The target is an SsgA family sporulation/cell division regulator from Glycomycetaceae.

Target sequence: MSMARSATVDIGTTMRLVAPDFATVSVRASLRYDPEDPYAVCVMFHPDGTDSDQVAWSFSRELLAKGLEEPTGIGDVRVWPWTTPRGESVALALSSPDGNALFEINRGVVQRFLRRAYSLVPRGRESGHVDLDTALTKLLAGGV

Starting binder sequence: MVKILDHNPEVEKILGYIVPVFYVEKDGKIGYRARVNGDDDELDVQETIDEAIEAAKEYLESR

Predicted starting complex, target first:
Amino acid sequence: MSMARSATVDIGTTMRLVAPDFATVSVRASLRYDPEDPYAVCVMFHPDGTDSDQVAWSFSRELLAKGLEEPTGIGDVRVWPWTTPRGESVALALSSPDGNALFEINRGVVQRFLRRAYSLVPRGRESGHVDLDTALTKLLAGGV
Amino acid sequence: MVKILDHNPEVEKILGYIVPVFYVEKDGKIGYRARVNGDDDELDVQETIDEAIEAAKEYLESR
């Protein structure tokens, strides 16, 4: 029996992309969490203000959670708390071969997202949501 | 006229503040500049990250 439920977290928000001159540009985005991928969170960018042609970044849920309190991450995703004159924010730095991007996200939005994500799958209970046969099949198929 | 050259700054904890230090160009000078409070705080470009951290520390101590 398939459990194709809407038991996921999907929060729409506006992020601020930091331009080279330190001005910011508003970007529509969604924060998503799916218990079927219990260790990860997904940030989806909506470049034209719609859900079509989305750009997605997946990274560690724990990285995002730790990044609310202190600078976290050493790879292509880094998160830290950042106080601005507008209030408390969370910085999200994304790196790729094509360049680096820096975003500001309202701290309260990230906190609410994580609270809901951790309500679905508490810290330490992630392995109960992973189908071992499916995970092994992906590894043996050379999946990323 | 400040231009960020790398949008992946070093991030330092200075006197309880979390402070990004950006690699920038300002008026032809290239180097590191701390940004406190996410706005222009009139800190100068420094040649090294350590110098930028020290400048940010002095700025925060004076406020």

All structures and effects on binding here are computed, not measured, and reflect how a structure prediction model judges the interface.

The first mutant changes the binder from I to L at position 4 and from P to K at position 20. Predicted binding is greatly reduced, so the starting design remains the current lead. Binder I4, in the first strand, makes a backbone hydrogen bond with target P20 and rests against target P20 and F22. Binder P20, in the third strand, lies against target W82. The mutant cannot be placed reliably on the target. A charged lysine may be a poor partner for the tryptophan, but the different branching of leucine could also matter.

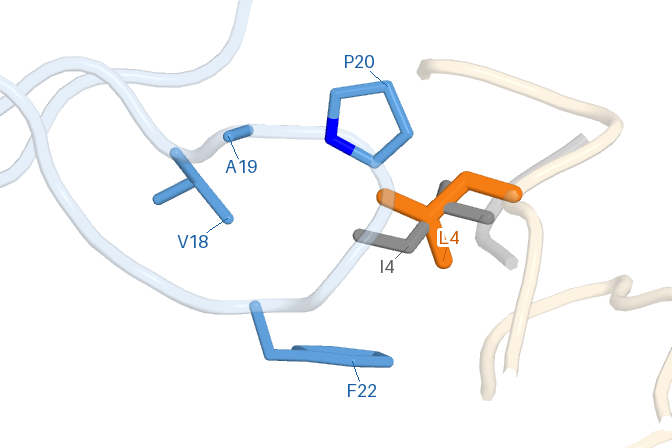
I to L at position 4, overlaid on the earlier pose, with the old side chain gray, the new one orange and target V18, A19, P20 and F22 blue. In every panel, a dashed line is a polar contact in that particular model; the text goes by what most predictions agree on, which may be fewer bonds.

Next come H to Y at position 7, R to Y at position 35 and D to V at position 40, all in binder loops. This mutant ranks better and becomes the current lead. Binder H7 hydrogen bonds to the backbone of target V18 and touches target P20, N100, A101 and L102. Tyrosine gives up the bond but covers those same residues, along with target A19. Binder Y35 keeps the arginine's contact with target F22 and adds target W82. Position 40 has no consistent contact before or after, and binder D39 loses target P85. Broader aromatic packing plausibly explains the gain, though no replacement is tested alone.

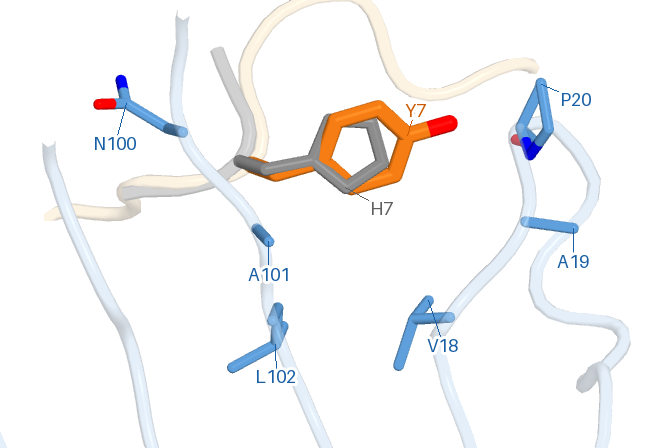
H to Y at position 7, beside target V18, A19, P20, N100, A101 and L102.

Combining K to E at position 3, N to K at position 8 and F to D at position 22 is predicted to be very harmful. No dependable complex emerges. In the current lead, binder N8 hydrogen bonds to target R78 and S95, binder F22 nestles among target F22, W82 and L102, and binder K3 only grazes target P20. Lysine near an arginine and aspartate in a nonpolar cluster are both likely liabilities.

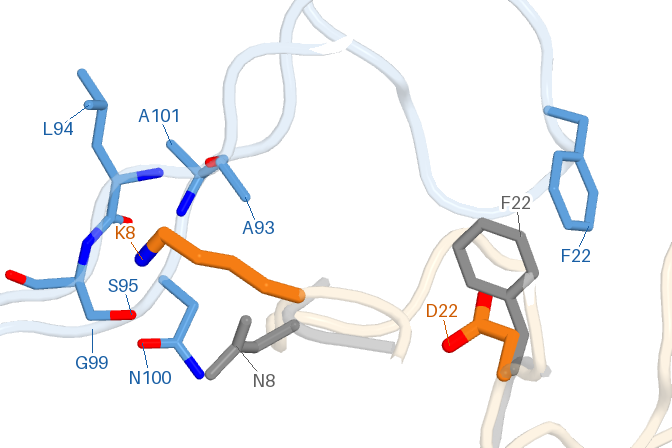
N to K at position 8 and F to D at position 22, overlaid on the earlier pose near target F22, S95 and N100.

With E to R at position 10 and R to L at position 33, predicted binding is improved, and both replacements join the current lead. Their own contacts do not explain why: position 10 merely brushes target R78 either way, and position 33 has no consistent partner. The gains appear elsewhere, with binder V2 reaching target D21 and binder V24 and V40 settling against target F22, so the effect may be indirect.

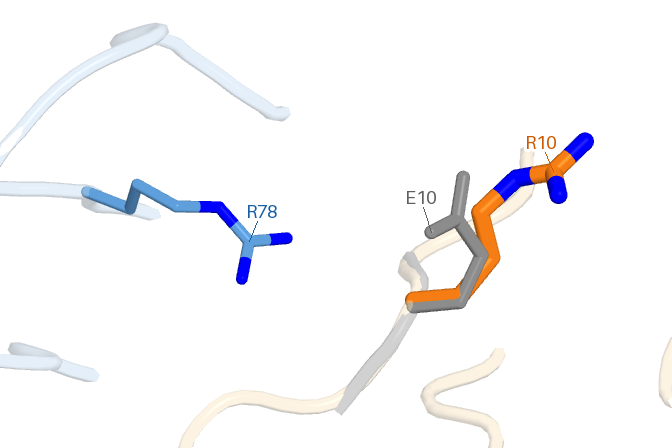
E to R at position 10, with target R78.

Another mutant carries D to E at position 6, P to E at position 20 and F to M at position 22. It ranks far worse than the current lead, and its placement is uncertain. Binder D6 normally hydrogen bonds to target N100, while binder P20 and F22 both lean on target W82. A longer acid might misalign the bond, and exchanging the two rings for a charge and a flexible chain might loosen the packing.

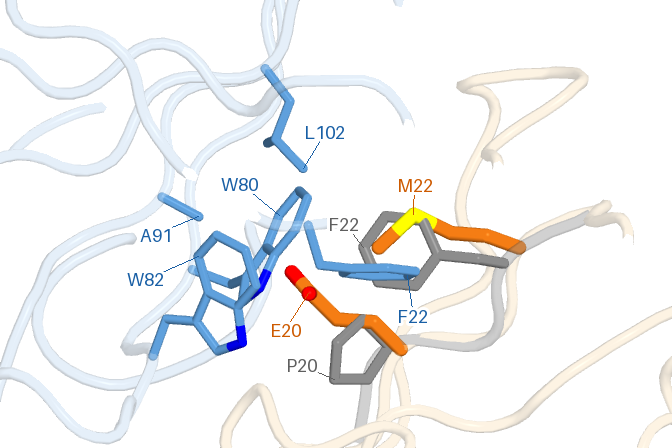
F to M at position 22 and P to E at position 20, overlaid on the earlier pose near target F22, W80, W82 and L102.

The set of K to L at position 3, D to E at position 6 and Y to N at position 7 is expected to reduce affinity sharply. The binder shifts on the target. Binder E6 lacks the aspartate's bond to target N100, and binder N7 leaves the patch that tyrosine covers, instead touching target P81 and making a backbone hydrogen bond with target T83. Binder F22 also loses target W82. The new contacts apparently cannot make up for the old ones.

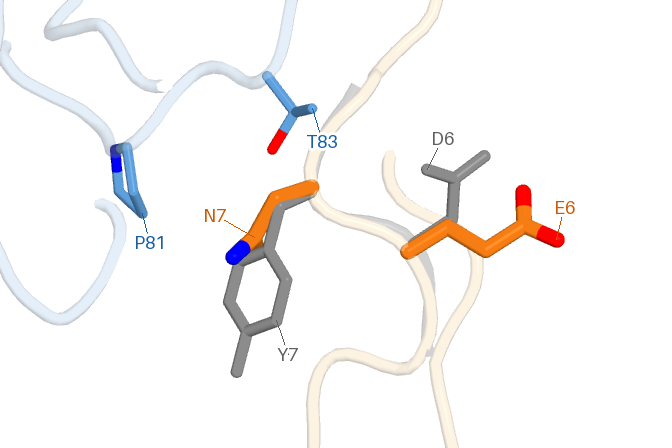
Y to N at position 7 and D to E at position 6, with the old binder overlaid on the new pose near target P81 and T83.

Changing P to E at position 9, R to V at position 10 and P to K at position 20 leaves predicted binding much reduced. The model finds no convincing arrangement. In the current lead, binder P9 lies against target W80 while its backbone hydrogen bonds to target R78, and binder P20 meets target W82. Proline both restrains the backbone and stacks well on aromatic rings, so long charged substitutes may sacrifice shape and packing together.

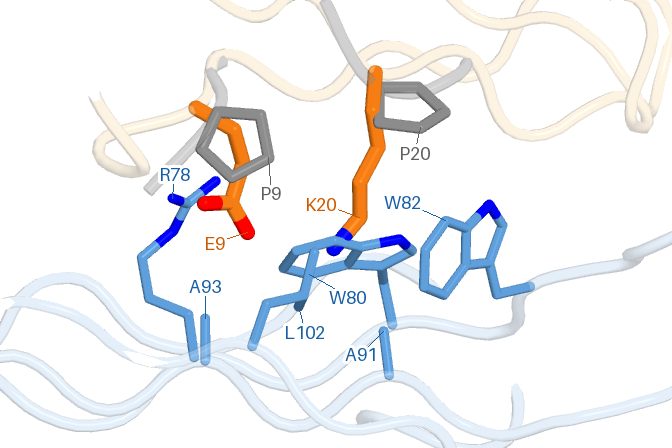
P to K at position 20 and P to E at position 9, overlaid on the earlier pose near target R78, W80 and W82.

A mutant with I to L at position 4, V to I at position 11 and P to L at position 20 ranks far worse. All the new side chains are nonpolar, yet no reliable binding mode is found. Binder V11, in the second strand, ordinarily fits against target P71 and W80, while binder I4 and P20 meet target F22 and W82, respectively. This suggests that shape matters as well as hydrophobicity at one or more of these sites.

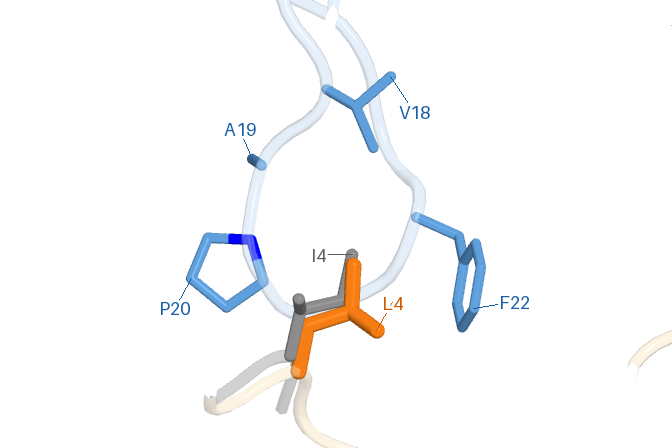
I to L at position 4, with target V18, A19, P20 and F22.

Y to F at position 7 is then tried with V to I at position 11 and P to L at position 20. The combination is predicted to be strongly harmful, again without a trustworthy placement. Phenylalanine keeps the ring that covers the patch around target V18 and N100, losing only the hydroxyl. The other two replacements are shared with the previous mutant, which casts suspicion on them without separating their effects.

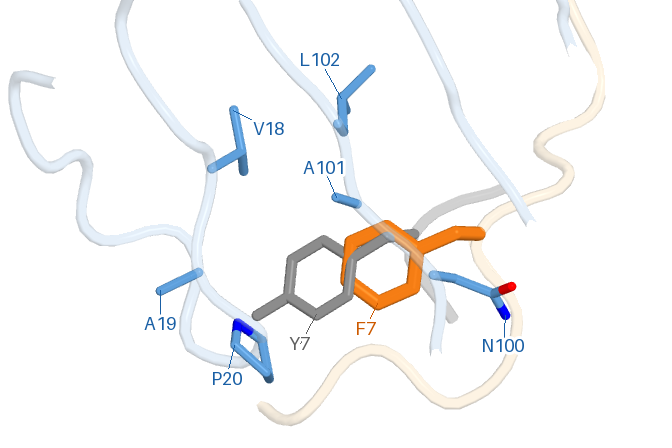
Y to F at position 7, with target V18, A19, P20, N100, A101 and L102.

After V to K at position 2, K to E at position 3 and D to Q at position 6, predicted binding is greatly reduced. The binder adopts a different orientation, in which none of these positions holds a consistent contact. Binder V2's packing against target D21 and F22 is gone, as is binder D6's bond to target N100. This end of the chain may help to set the binder's orientation.

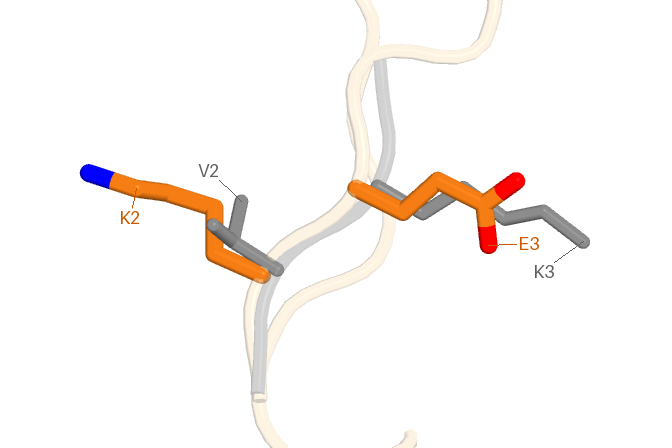
V to K at position 2 and K to E at position 3, with the old binder overlaid on the new pose and no target residue near enough to draw.

The next mutant has N to L at position 8, R to V at position 10 and F to H at position 22. It is expected to reduce affinity severely, and its position on the target is unresolved. A leucine side chain cannot reproduce binder N8's hydrogen bonds to target R78 and S95. Histidine keeps a ring at position 22, but a smaller, more polar one that may suit target F22, W82 and L102 less well.

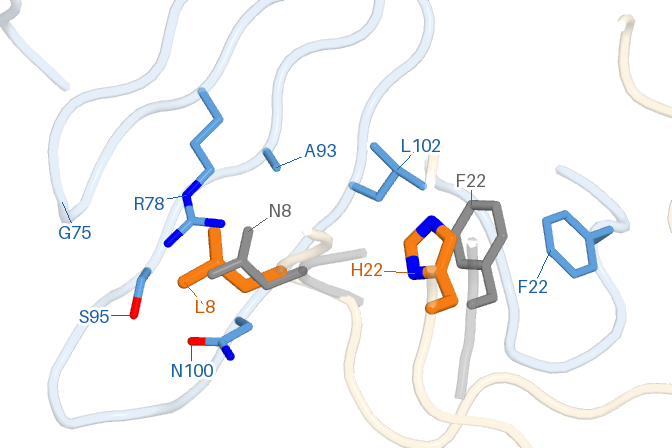
N to L at position 8 and F to H at position 22, with target F22, R78, S95, N100 and L102.

Together, I to F at position 4, D to Y at position 6 and N to V at position 8 rank far worse than the current lead. There is no credible complex to inspect. Binder D6 and N8 supply hydrogen bonds to target N100, R78 and S95, which a bulky tyrosine and a nonpolar valine are unlikely to preserve. Phenylalanine might also crowd the backbone pairing with target P20.

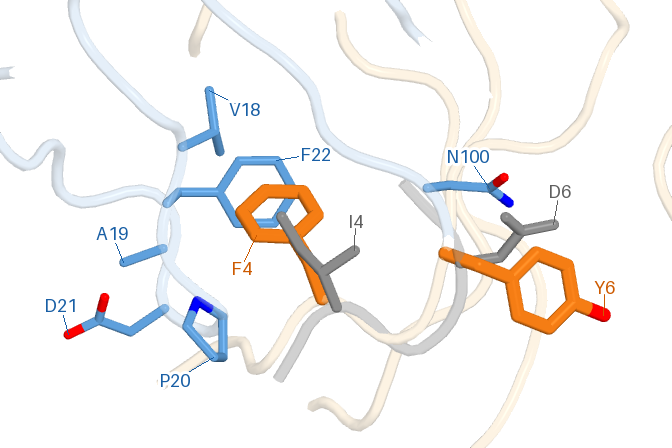
I to F at position 4 and D to Y at position 6, overlaid on the earlier pose near target P20, D21, F22 and N100.

Introducing D to A at position 6, V to N at position 11 and V to N at position 24 is predicted to be very harmful. The model cannot settle on a placement. Alanine removes the group that bonds to target N100. The asparagines put polar amides where binder V11 meets target P71 and W80 and binder V24 meets target F22, probably a poor match for those nonpolar rings.

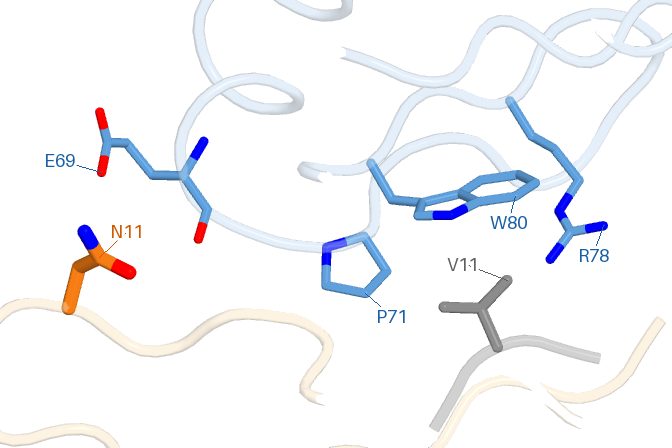
V to N at position 11, overlaid on the earlier pose near target E69, P71, R78 and W80.

A to P at position 34, I to V at position 53 and L to I at position 60 are jointly expected to enhance affinity. All three pass into the current lead. Position 34 lies in the binder's fourth strand and the others in its helix, and none consistently touches the target before or after. Elsewhere, binder N37 gains a contact with target T83, while binder Y7 loses target P20. A subtle adjustment of the fold is possible, but the contacts give no clear explanation.

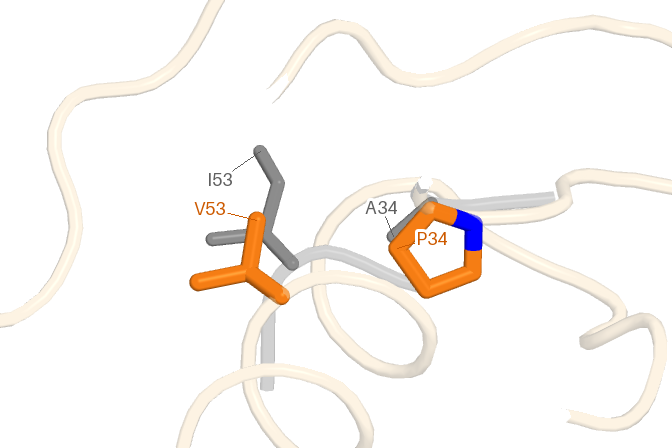
A to P at position 34 and I to V at position 53, with no target residue near enough to draw.

With F to H at position 22, Y to F at position 35 and V to P at position 40, the design ranks far worse. All three original residues touch target F22, but the mutant slides to a new position. Binder H22 hydrogen bonds to target W80, binder F35 lies against target P71 and W80, and binder P40 just skims target P71. The bond from binder D6 to target N100 also disappears. The cluster around target F22 thus seems to help hold the binder in place.

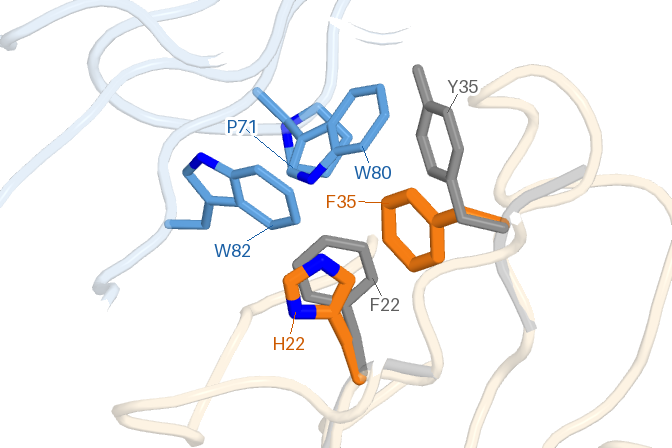
Y to F at position 35 and F to H at position 22, with the old binder overlaid on the new pose near target P71, W80 and W82.

The pair R to D at position 10 and V to I at position 21 is predicted to be harmless, ranking about the same, and is not carried forward. Position 10 loses its glancing contact with target R78, and position 21 has no lasting contact in either form. Tolerance of a charge reversal suggests that position 10 contributes little directly.

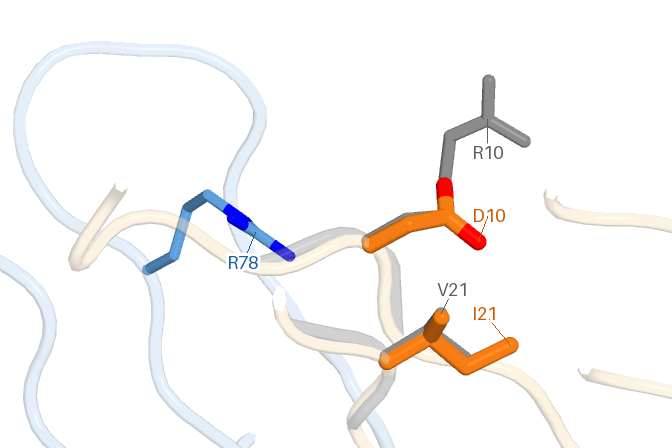
R to D at position 10 and V to I at position 21, with target R78.

For P to D at position 9 with V to K at position 11, predicted binding is much reduced. No well-defined complex is obtained. Binder P9 and V11 both rest on target W80, with the valine also reaching target P71. Charged groups are costly to remove from water, which probably makes them unsuitable against these rings.

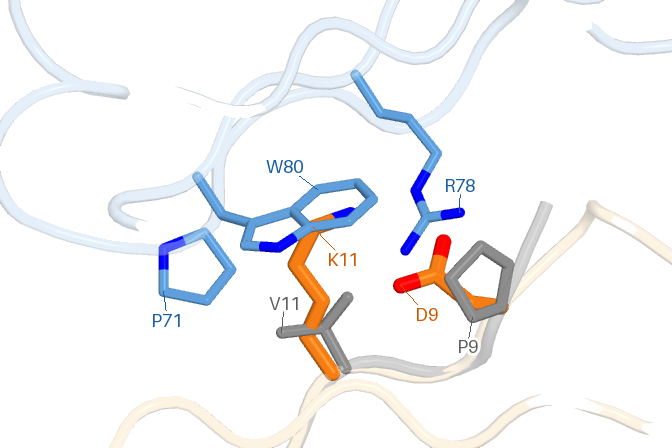
V to K at position 11 and P to D at position 9, overlaid on the earlier pose near target P71, R78 and W80.

A mutant bearing K to Y at position 3 and F to W at position 22 ranks far worse. Locally, little changes: binder Y3 still only grazes target P20, and binder W22 still meets target F22, W82 and L102. Farther away, binder V2 loses target D21, binder D6 loses its bond to target N100, and binder Y7 trades target A101 for target P20. The larger ring may nudge the interface out of register, though the tyrosine could contribute.

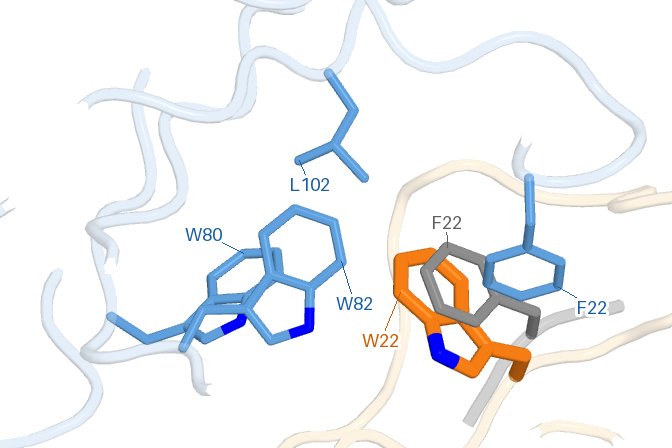
F to W at position 22, among target F22, W80, W82 and L102.

Making the replacements Y to Q at position 7, L to N at position 33 and Y to E at position 35 is expected to reduce affinity greatly. The binder can no longer be positioned with confidence. In the current lead, binder Y7 spans target V18, A19, N100, A101 and L102, binder Y35 meets target F22 and W82, and binder L33 lightly brushes target F22. Losing both aromatic surfaces is a likely cause.

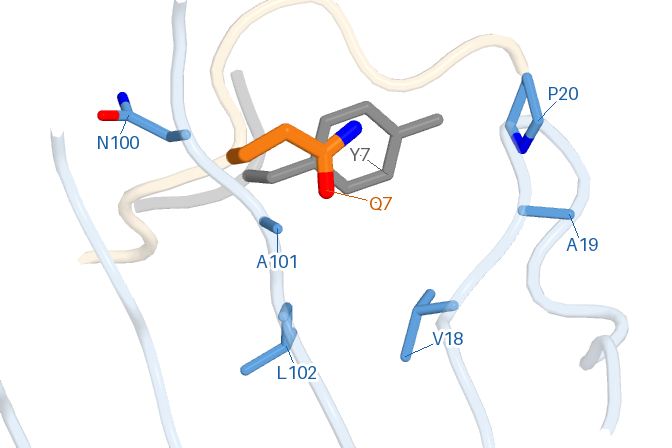
Y to Q at position 7, overlaid on the earlier pose near target V18, A19, P20, N100, A101 and L102.

The best design overall ranks far better than the start and has a confidently predicted interface. It carries binder Y7, Y35 and V40 from the first accepted mutant, R10 and L33 from the second, and P34, V53 and I60 from the third.

Final binder sequence: MVKILDYNPRVEKILGYIVPVFYVEKDGKIGYLPYVNGDVDELDVQETIDEAVEAAKEYIESR

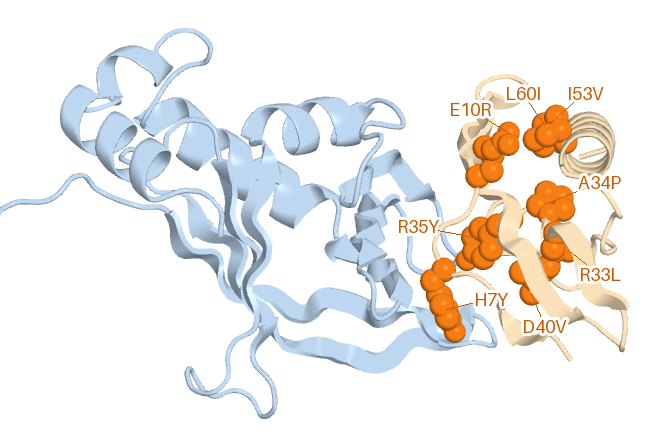
The whole final complex, with the target pale blue, the binder pale orange and the side chains that differ from the start as orange spheres.

The predictions favor a binder that covers the target's exposed rings with closely fitting, largely nonpolar side chains, although grouped replacements leave each individual preference an inference. Binder F22 and Y35 provide aromatic contacts to target F22 and W82. Around them, binder V2, I4 and V40 meet target F22, and binder P20 meets target W82. Binder P9, V11 and I18 cover target W80 and its neighbors, while a tyrosine at position 7 suits the patch between target V18 and L102.

The favored designs also keep short polar side chains where hydrogen bonds form, with binder D6 facing target N100 and binder N8 facing target R78 and S95. They preserve the backbone bonds from binder I4 to target P20 and from binder P9 to target R78.

The predictions argue against putting charged or strongly polar residues at the packing positions, disturbing binder D6 or N8, and assuming that a similar side chain will fit, since every mutant that replaces binder V11, P20 or F22 ranks far worse. They favor keeping this core intact, offering aromatic rings at positions 7 and 35, and exploring changes at the rim of the interface and in the supporting fold.